# Side-chain swaps in a minibinder for an Imperialibacter GIN domain protein

The target was the putative auto-transporter adhesin head GIN domain-containing protein from Imperialibacter.

Target sequence: MKSIGLFLLFSLPLFSAGYAQNAMVSEYRDLRPFSAIYARGGIDVYIKQNDSTTTLVEGTLQEMKYLMTEVVEDVLYIYYSDKRLKDGRNRKGRVYITIPTIAGIKSRGGSDVYGEGIFKLDEIELIATGGSDIRMAVAAKKLVANSSGGADIILSGETDFFKAEASGGSDINAHDLKVKRAELQAGGGADIHISFVEELSAEVHGGADISYRGTPDKVYVVQKGGGDVKRRN

Starting minibinder: MSRIEELKEQMREVREKIKELVGMDYDPGAAFFGFPTLKGMVPPEKIDPSVDKEKLEEYKKEFRRLREEFEEEIDK

Predicted complex (target, then binder):
């Protein structure tokens, strides 16, 4: 009784395993403290509030050394240092962050930022541009959101004061955000949506729309152009 | 030295000038990040009234300009 065909076609499993093993690697980055994040270049960020700060970077072996996580004057900059990776190739970079507090998030160039859980904060500012999205749940005294260039910001939770500006073809979706006082500005073809607001100040320019639900105690509307401020039920 | 490294060094130098001028613990982070609504998070009443306020504003403007240039550079 002798060995028969020990080299039975292992190519399919090895081929699949080889692709999986070489696709993604990860490493922790030991960084100086920061209170704000700037992500760009198609690198997505997953952020969670926790008592400690950690930064985990995930990407292909080829891109990892070009995936920069640099703290410069209290801001974590997340970007590719190689121009070829900036040009929309099939990039795989992701960054996972835990942090006790965060004061600002800016995304650009197709980088999306996803908050996990509810962030309990004093105030935070969110800026999304260039087809980048931010999704976040907050419990804050002050929330500021700016979107432009086809970017979307999706917000839930509650805040005492909400200031939002949307322009270009961007959208700010605050359907699930409870707000005491809101100051909203929309221009171009942008849209802002809010549901639970006590006092509303809304200004529209161009073909932009602001929609709100419920019956706020106070509503102030400024309309400059063909855009609309609509109450929906 | 690359343009990116030059800009980082220039921002650090301006931050140090601000700290020398103000003489107290002062976090220029989010206030200098370029978020318009976060400017002035450090209460003005905590700054010694004898500080040259014109010089302070000059340094704050320069820091903001340098950060904007840095962000433009990494976007290239």

Every structure and binding effect described here was computed rather than measured.

## F70D

Swapping F70 in the binder's second helix for aspartate gave a far poorer predicted binder. The phenylalanine ring had rested against V72 and Y77 on the target's strands, and without it the binder could not be placed reliably. Aspartate is short, charged and costly to take out of water, so it was probably a poor cover for this nonpolar patch. The starting design remained the parent sequence.

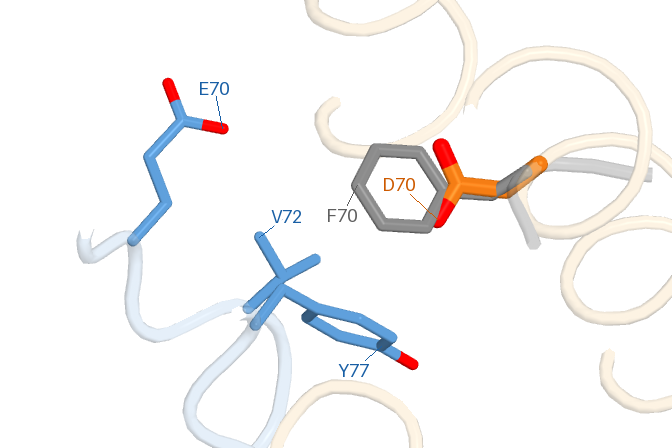
F70D laid onto the earlier design's pose, with the old side chain in gray, the new one in orange and target residues E70, V72 and Y77 in blue. Each close-up shows one of several predicted models, with close polar atoms joined by dashes; the description keeps to bonds found in a majority of the models.

## K8F

The K8F mutant, in the first helix, was also a much poorer predicted binder. K8 had formed a salt bridge with the target's E70 while leaning on V72, whereas the mutant had no trustworthy docked structure. Lysine offers both a greasy stem and a positive tip. Phenylalanine can imitate only the greasy part, so the lost charge, the added bulk or both may have been responsible.

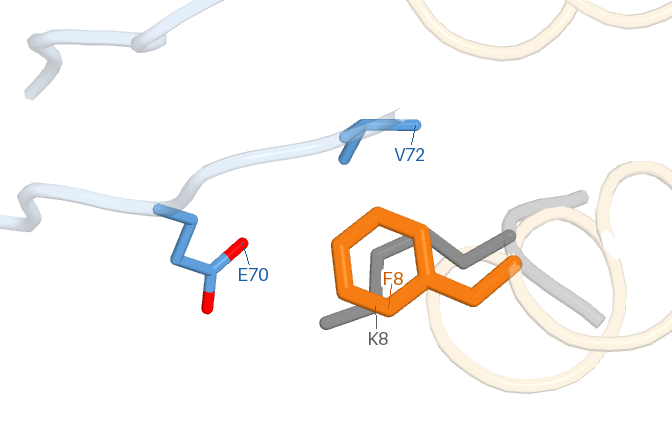
K8F beside target residues E70 and V72.

## F63A

Trimming F63 in the second helix to alanine made a poorer predicted binder. The ring had lain against the target's E73, but alanine kept no consistent contact. The binder's R67 also lost its hydrogen bonds to the backbone of target residues V72 and E73. This suggested that the large side chain both covered the surface and helped hold its neighbor in position.

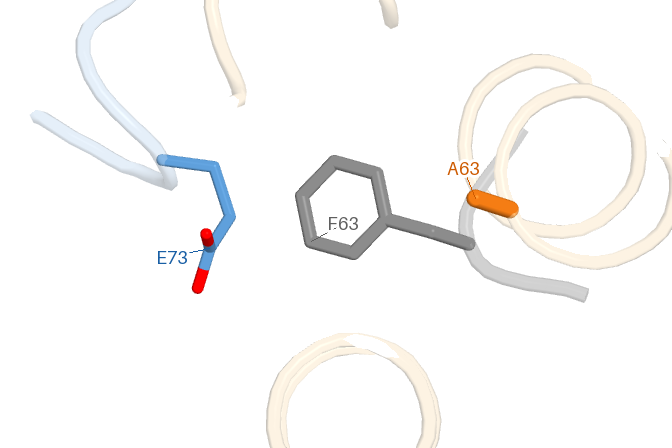
F63A with target residue E73.

## M11S

With serine replacing M11 in the first helix, the mutant was a poorer predicted binder than the parent sequence. Methionine had only grazed the target's V72 and E73, and serine still grazed E73. Elsewhere, the binder's F35 and K39 gained contacts with target residues N146 and E123, respectively. These changes did not explain the decline, though serine's weaker preference for helices may have contributed.

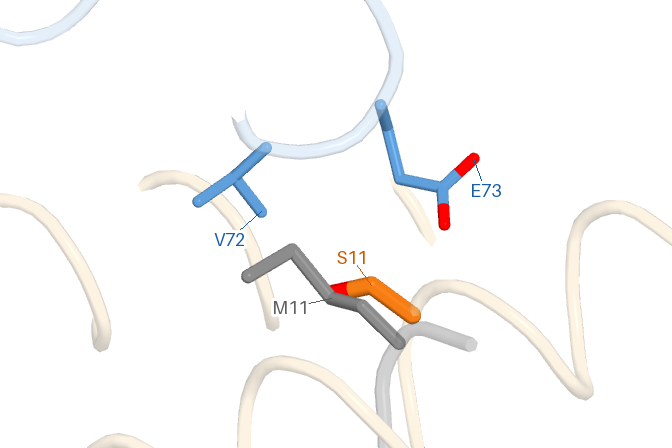
M11S near target residues V72 and E73.

## E71K

Reversing a charge in the second helix with E71K produced a far poorer predicted binder. The glutamate had sat against the target's Y38 and Y77 and formed a salt bridge with its K106. No dependable binding arrangement emerged for the mutant. A lysine here would face another lysine, probably turning attraction into repulsion.

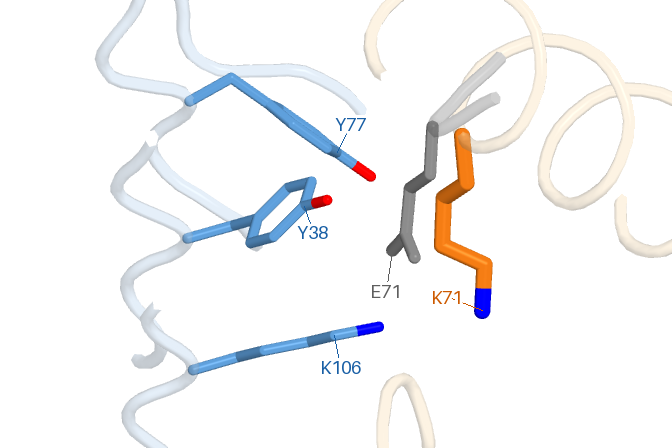
E71K with target residues Y38, Y77 and K106.

## F35D

The F35D swap, in the binder's long loop, yielded a better predicted binder. Phenylalanine had pressed against the target's acidic E125. Aspartate instead met V144 and K163 on the target, forming a salt bridge with the lysine.

Other contacts shifted too. The binder's D27 gained a hydrogen bond to target S35 and a contact with target D74, and the binder's T37 gained a backbone hydrogen bond with target K142. The bond from binder R67 to the backbone of target V72 was lost. The new charge pair plausibly settled the loop in a more favorable position, and this mutant became the parent sequence.

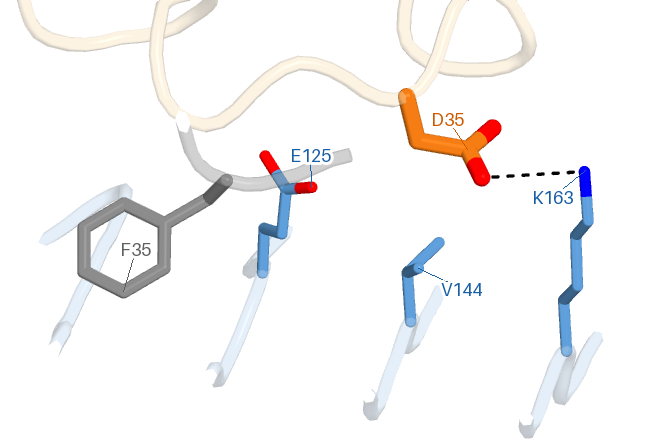
F35D with target residues E125, V144 and K163, the old binder laid onto the new pose.

## D27A

Alanine in place of the loop's D27 left the design about as good a predicted binder as before. The aspartate had hydrogen-bonded to the target's S35, but it also sat against the like-charged D74. Alanine made no lasting contact, and the salt bridge from binder R15 to target D74 disappeared. Relief from repulsion may have offset the lost bonds. The swap was not kept.

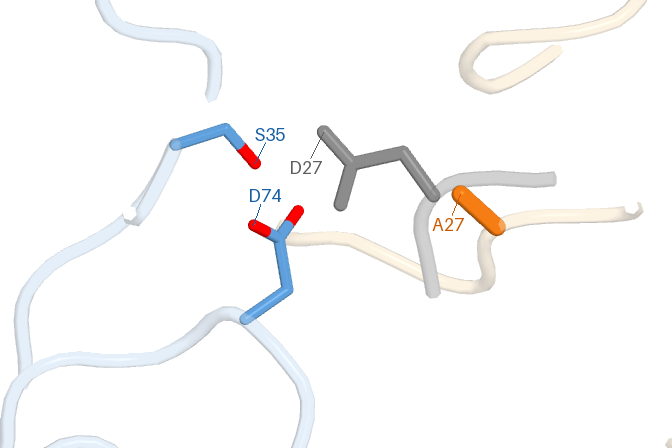
D27A beside target residues S35 and D74.

## L38R

L38R, farther along the loop, was a poorer predicted binder. Leucine had nestled among the target's E123, E125, K142 and V144, while arginine formed salt bridges with E123 and E125. Although binder E71 gained a contact with target Y77, the binder's R15, D27 and D35 lost their respective links to the target's D74, S35 and V144.

Charged residues have hydrocarbon stems that can cradle a leucine. That fit was apparently worth more than the new charge pairs.

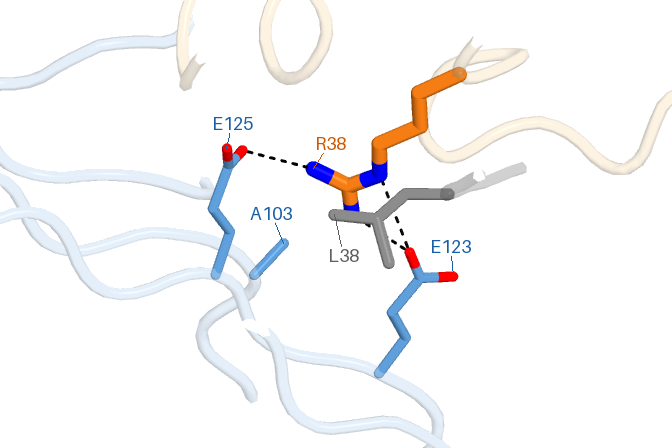
L38R with target residues A103, E123 and E125, the old binder laid onto the new pose.

## G29S

The loop mutant G29S was neither a better nor a poorer predicted binder. Glycine had brushed the target's S35, A36, E73, D74 and V75, and serine brushed only S35. The binder's F33 traded target E125 for V75, while its R67 reached V75 and regained the bond to V72's backbone. The rearrangements seemed to balance out, and the parent sequence kept its glycine.

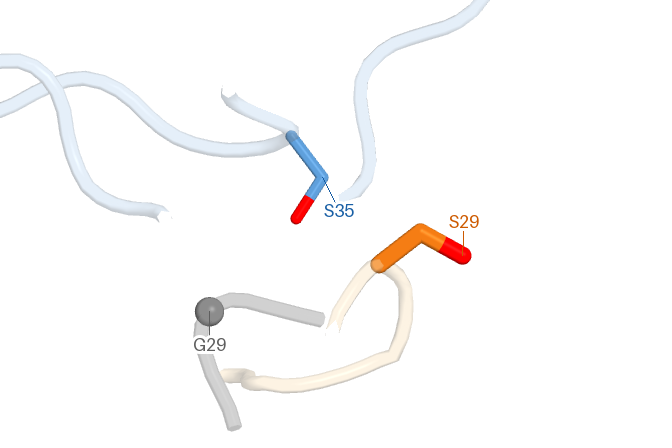
G29S near target residue S35, the old binder laid onto the new pose.

## D35V

Changing the loop's D35 to valine resulted in a poorer predicted binder. The salt bridge to target K163 and the contact with V144 vanished, and valine rested on the target's E125, as phenylalanine once had. Hydrogen bonds from binder D27 and T37 went too, along with R15's salt bridge to target D74. Added contacts around the target's V72 and E73 evidently did not compensate. Both hydrophobic residues tried here trailed aspartate, which pointed to the value of pairing with K163.

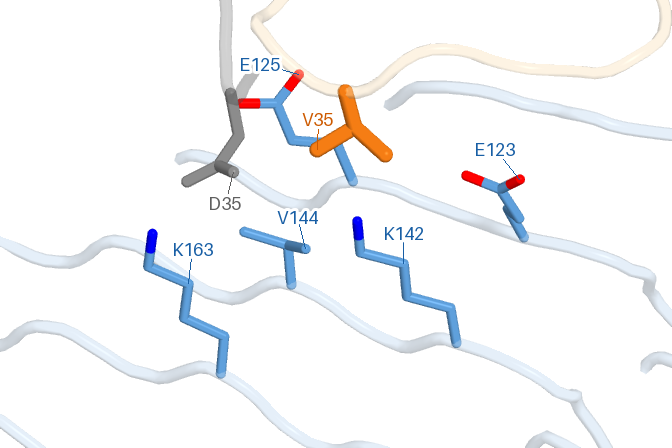
D35V among target residues E123, E125, K142, V144 and K163.

## Y26P

A better predicted binder came from swapping the loop's Y26 for proline. Both residues only skimmed the target's D74, and the one other change was that binder D27 no longer pressed against that residue. The contacts offered no clear explanation. Proline restricts the backbone, so it may have favored the loop's bound shape. Y26P joined F35D in the parent sequence.

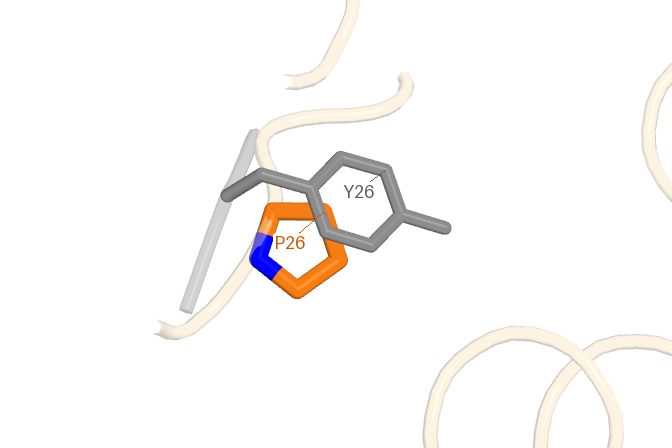
Y26P, with no target residue close enough to be drawn.

## F33S

The F33S mutant, also in the loop, was a better predicted binder than the parent sequence. The ring had lain across the target's K106, E125 and I127. Serine instead hydrogen-bonded to E125, through both backbone and side-chain interactions. Meanwhile, binder F32 gained contact with target I105, and binder E71 with target K106.

A small polar residue probably suited this partly charged surface, and may have left room for other side chains to settle. The swap was carried forward.

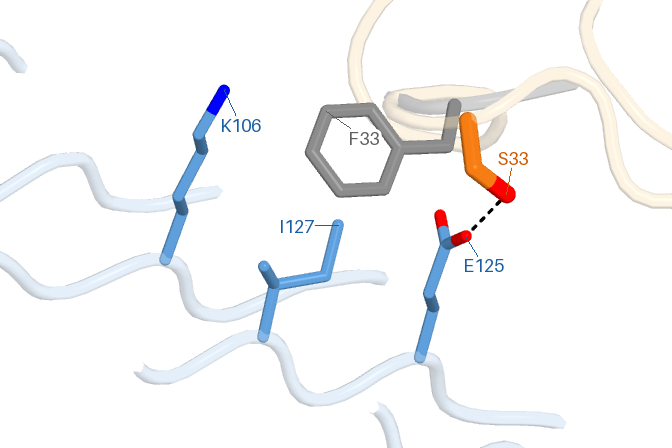
F33S with target residues K106, E125 and I127.

## F63K

Lysine at the second helix's F63 made a far poorer predicted binder. It preserved the contact with target E73 and even added a salt bridge to it. Elsewhere, binder M11 gained contact with E73, and binder P28 replaced D27 as the hydrogen-bond partner of target S35.

The contacts alone did not account for so large a drop. Since alanine had also fared badly, the position seemed to need the ring's hydrophobic bulk, perhaps partly to support the binder's own fold.

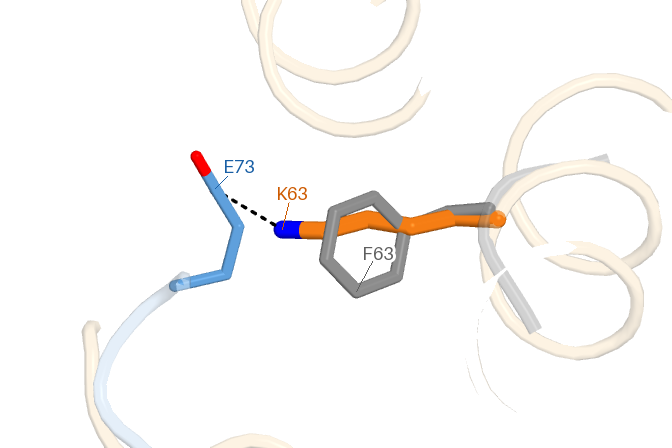
F63K beside target residue E73.

## L38D

Swapping the loop's L38 for aspartate led to a much poorer predicted binder. Leucine's snug contacts with the target's E123, E125 and V144 gave way to a negative charge close to E125. The neighboring binder residue T37 also lost touch with target V144 and F161. As with arginine, losing the hydrophobic fit probably hurt, and here repulsion likely added to the cost.

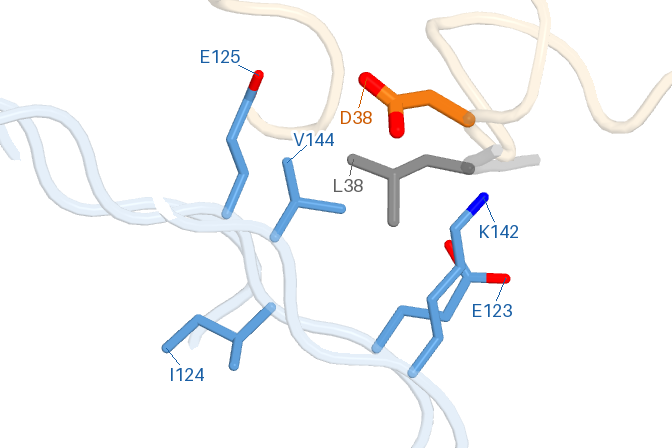
L38D among target residues E123, I124, E125, K142 and V144.

## D27P

The loop mutant D27P was a poorer predicted binder. Proline made no persistent target contact, so the hydrogen bond to target S35 was lost, as was the salt bridge from binder R15 to target D74. Alanine had given up the same bonds without penalty, though in an earlier parent sequence. The likelier cause was therefore the backbone, with a proline between the binder's P26 and P28 perhaps constraining the loop too much.

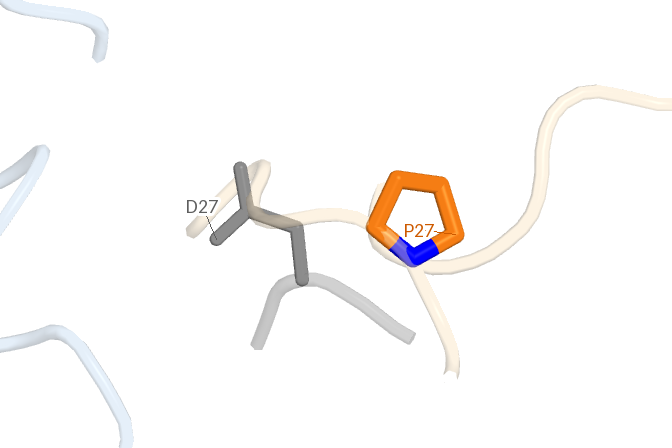
D27P, with the old binder laid onto the new pose and no target residue close enough to be drawn.

## K76R

K76R, at the binder's C-terminus, was about as good a predicted binder as the parent sequence. Lysine and arginine each made a backbone hydrogen bond with the target's K86, an interaction that presumably depended little on the side chain. The lysine stayed.

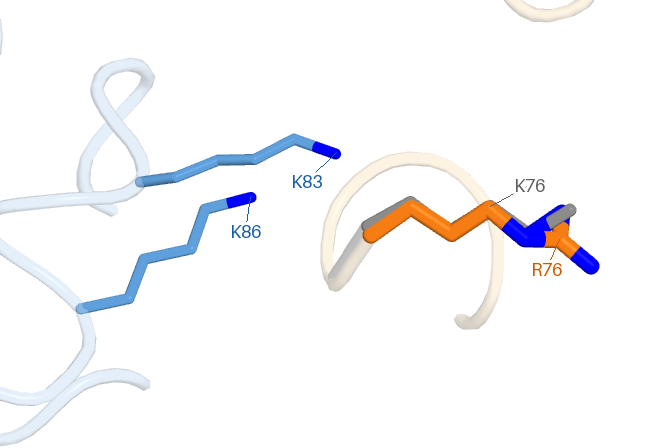
K76R near target residues K83 and K86.

## What this target wants from a binder

The best design carried Y26P, F33S and F35D. It was a far better predicted binder than the start, with a confidently modelled interface.

Final sequence: MSRIEELKEQMREVREKIKELVGMDPDPGAAFSGDPTLKGMVPPEKIDPSVDKEKLEEYKKEFRRLREEFEEEIDK

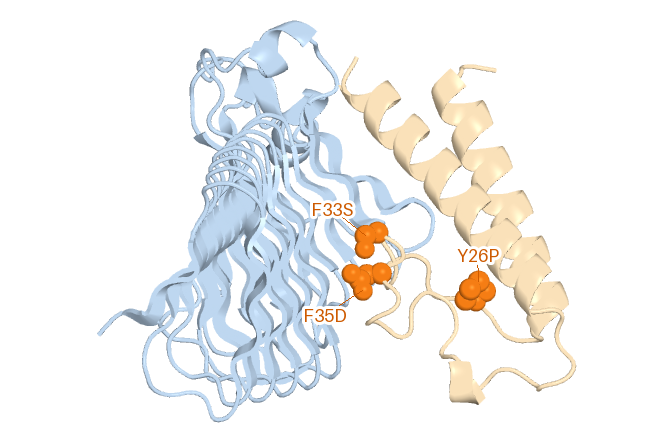
The final complex, with the target in pale blue, the binder in pale orange and the side chains that differ from the start as orange spheres.

On the binder's helices, the predictions favored aromatic rings flanked by matched charges. F70 covered the target's V72 and Y77, and F63 lay against its E73. A positive K8 paired with target E70, and a negative E71 with target K106. Methionine was preferred to serine at position 11.

In the binder's loop, they favored a small hydrogen-bonding residue at 33 facing target E125, an acid at 35 facing target K163, a hydrophobic leucine at 38, and proline at 26. The binder's F32, I74 and D75 also sat in the modelled interface but were never swapped, while G29S, D27A and K76R made little difference.

The predictions argued against a charge at binder positions 38, 63 or 70, alanine at 63, phenylalanine at 8, a reversed charge at 71, a hydrophobic residue at 35 and proline at 27. A new salt bridge was not enough on its own: one accompanied better predicted binding at position 35, but at 38 and 63 the original hydrophobic side chains did better.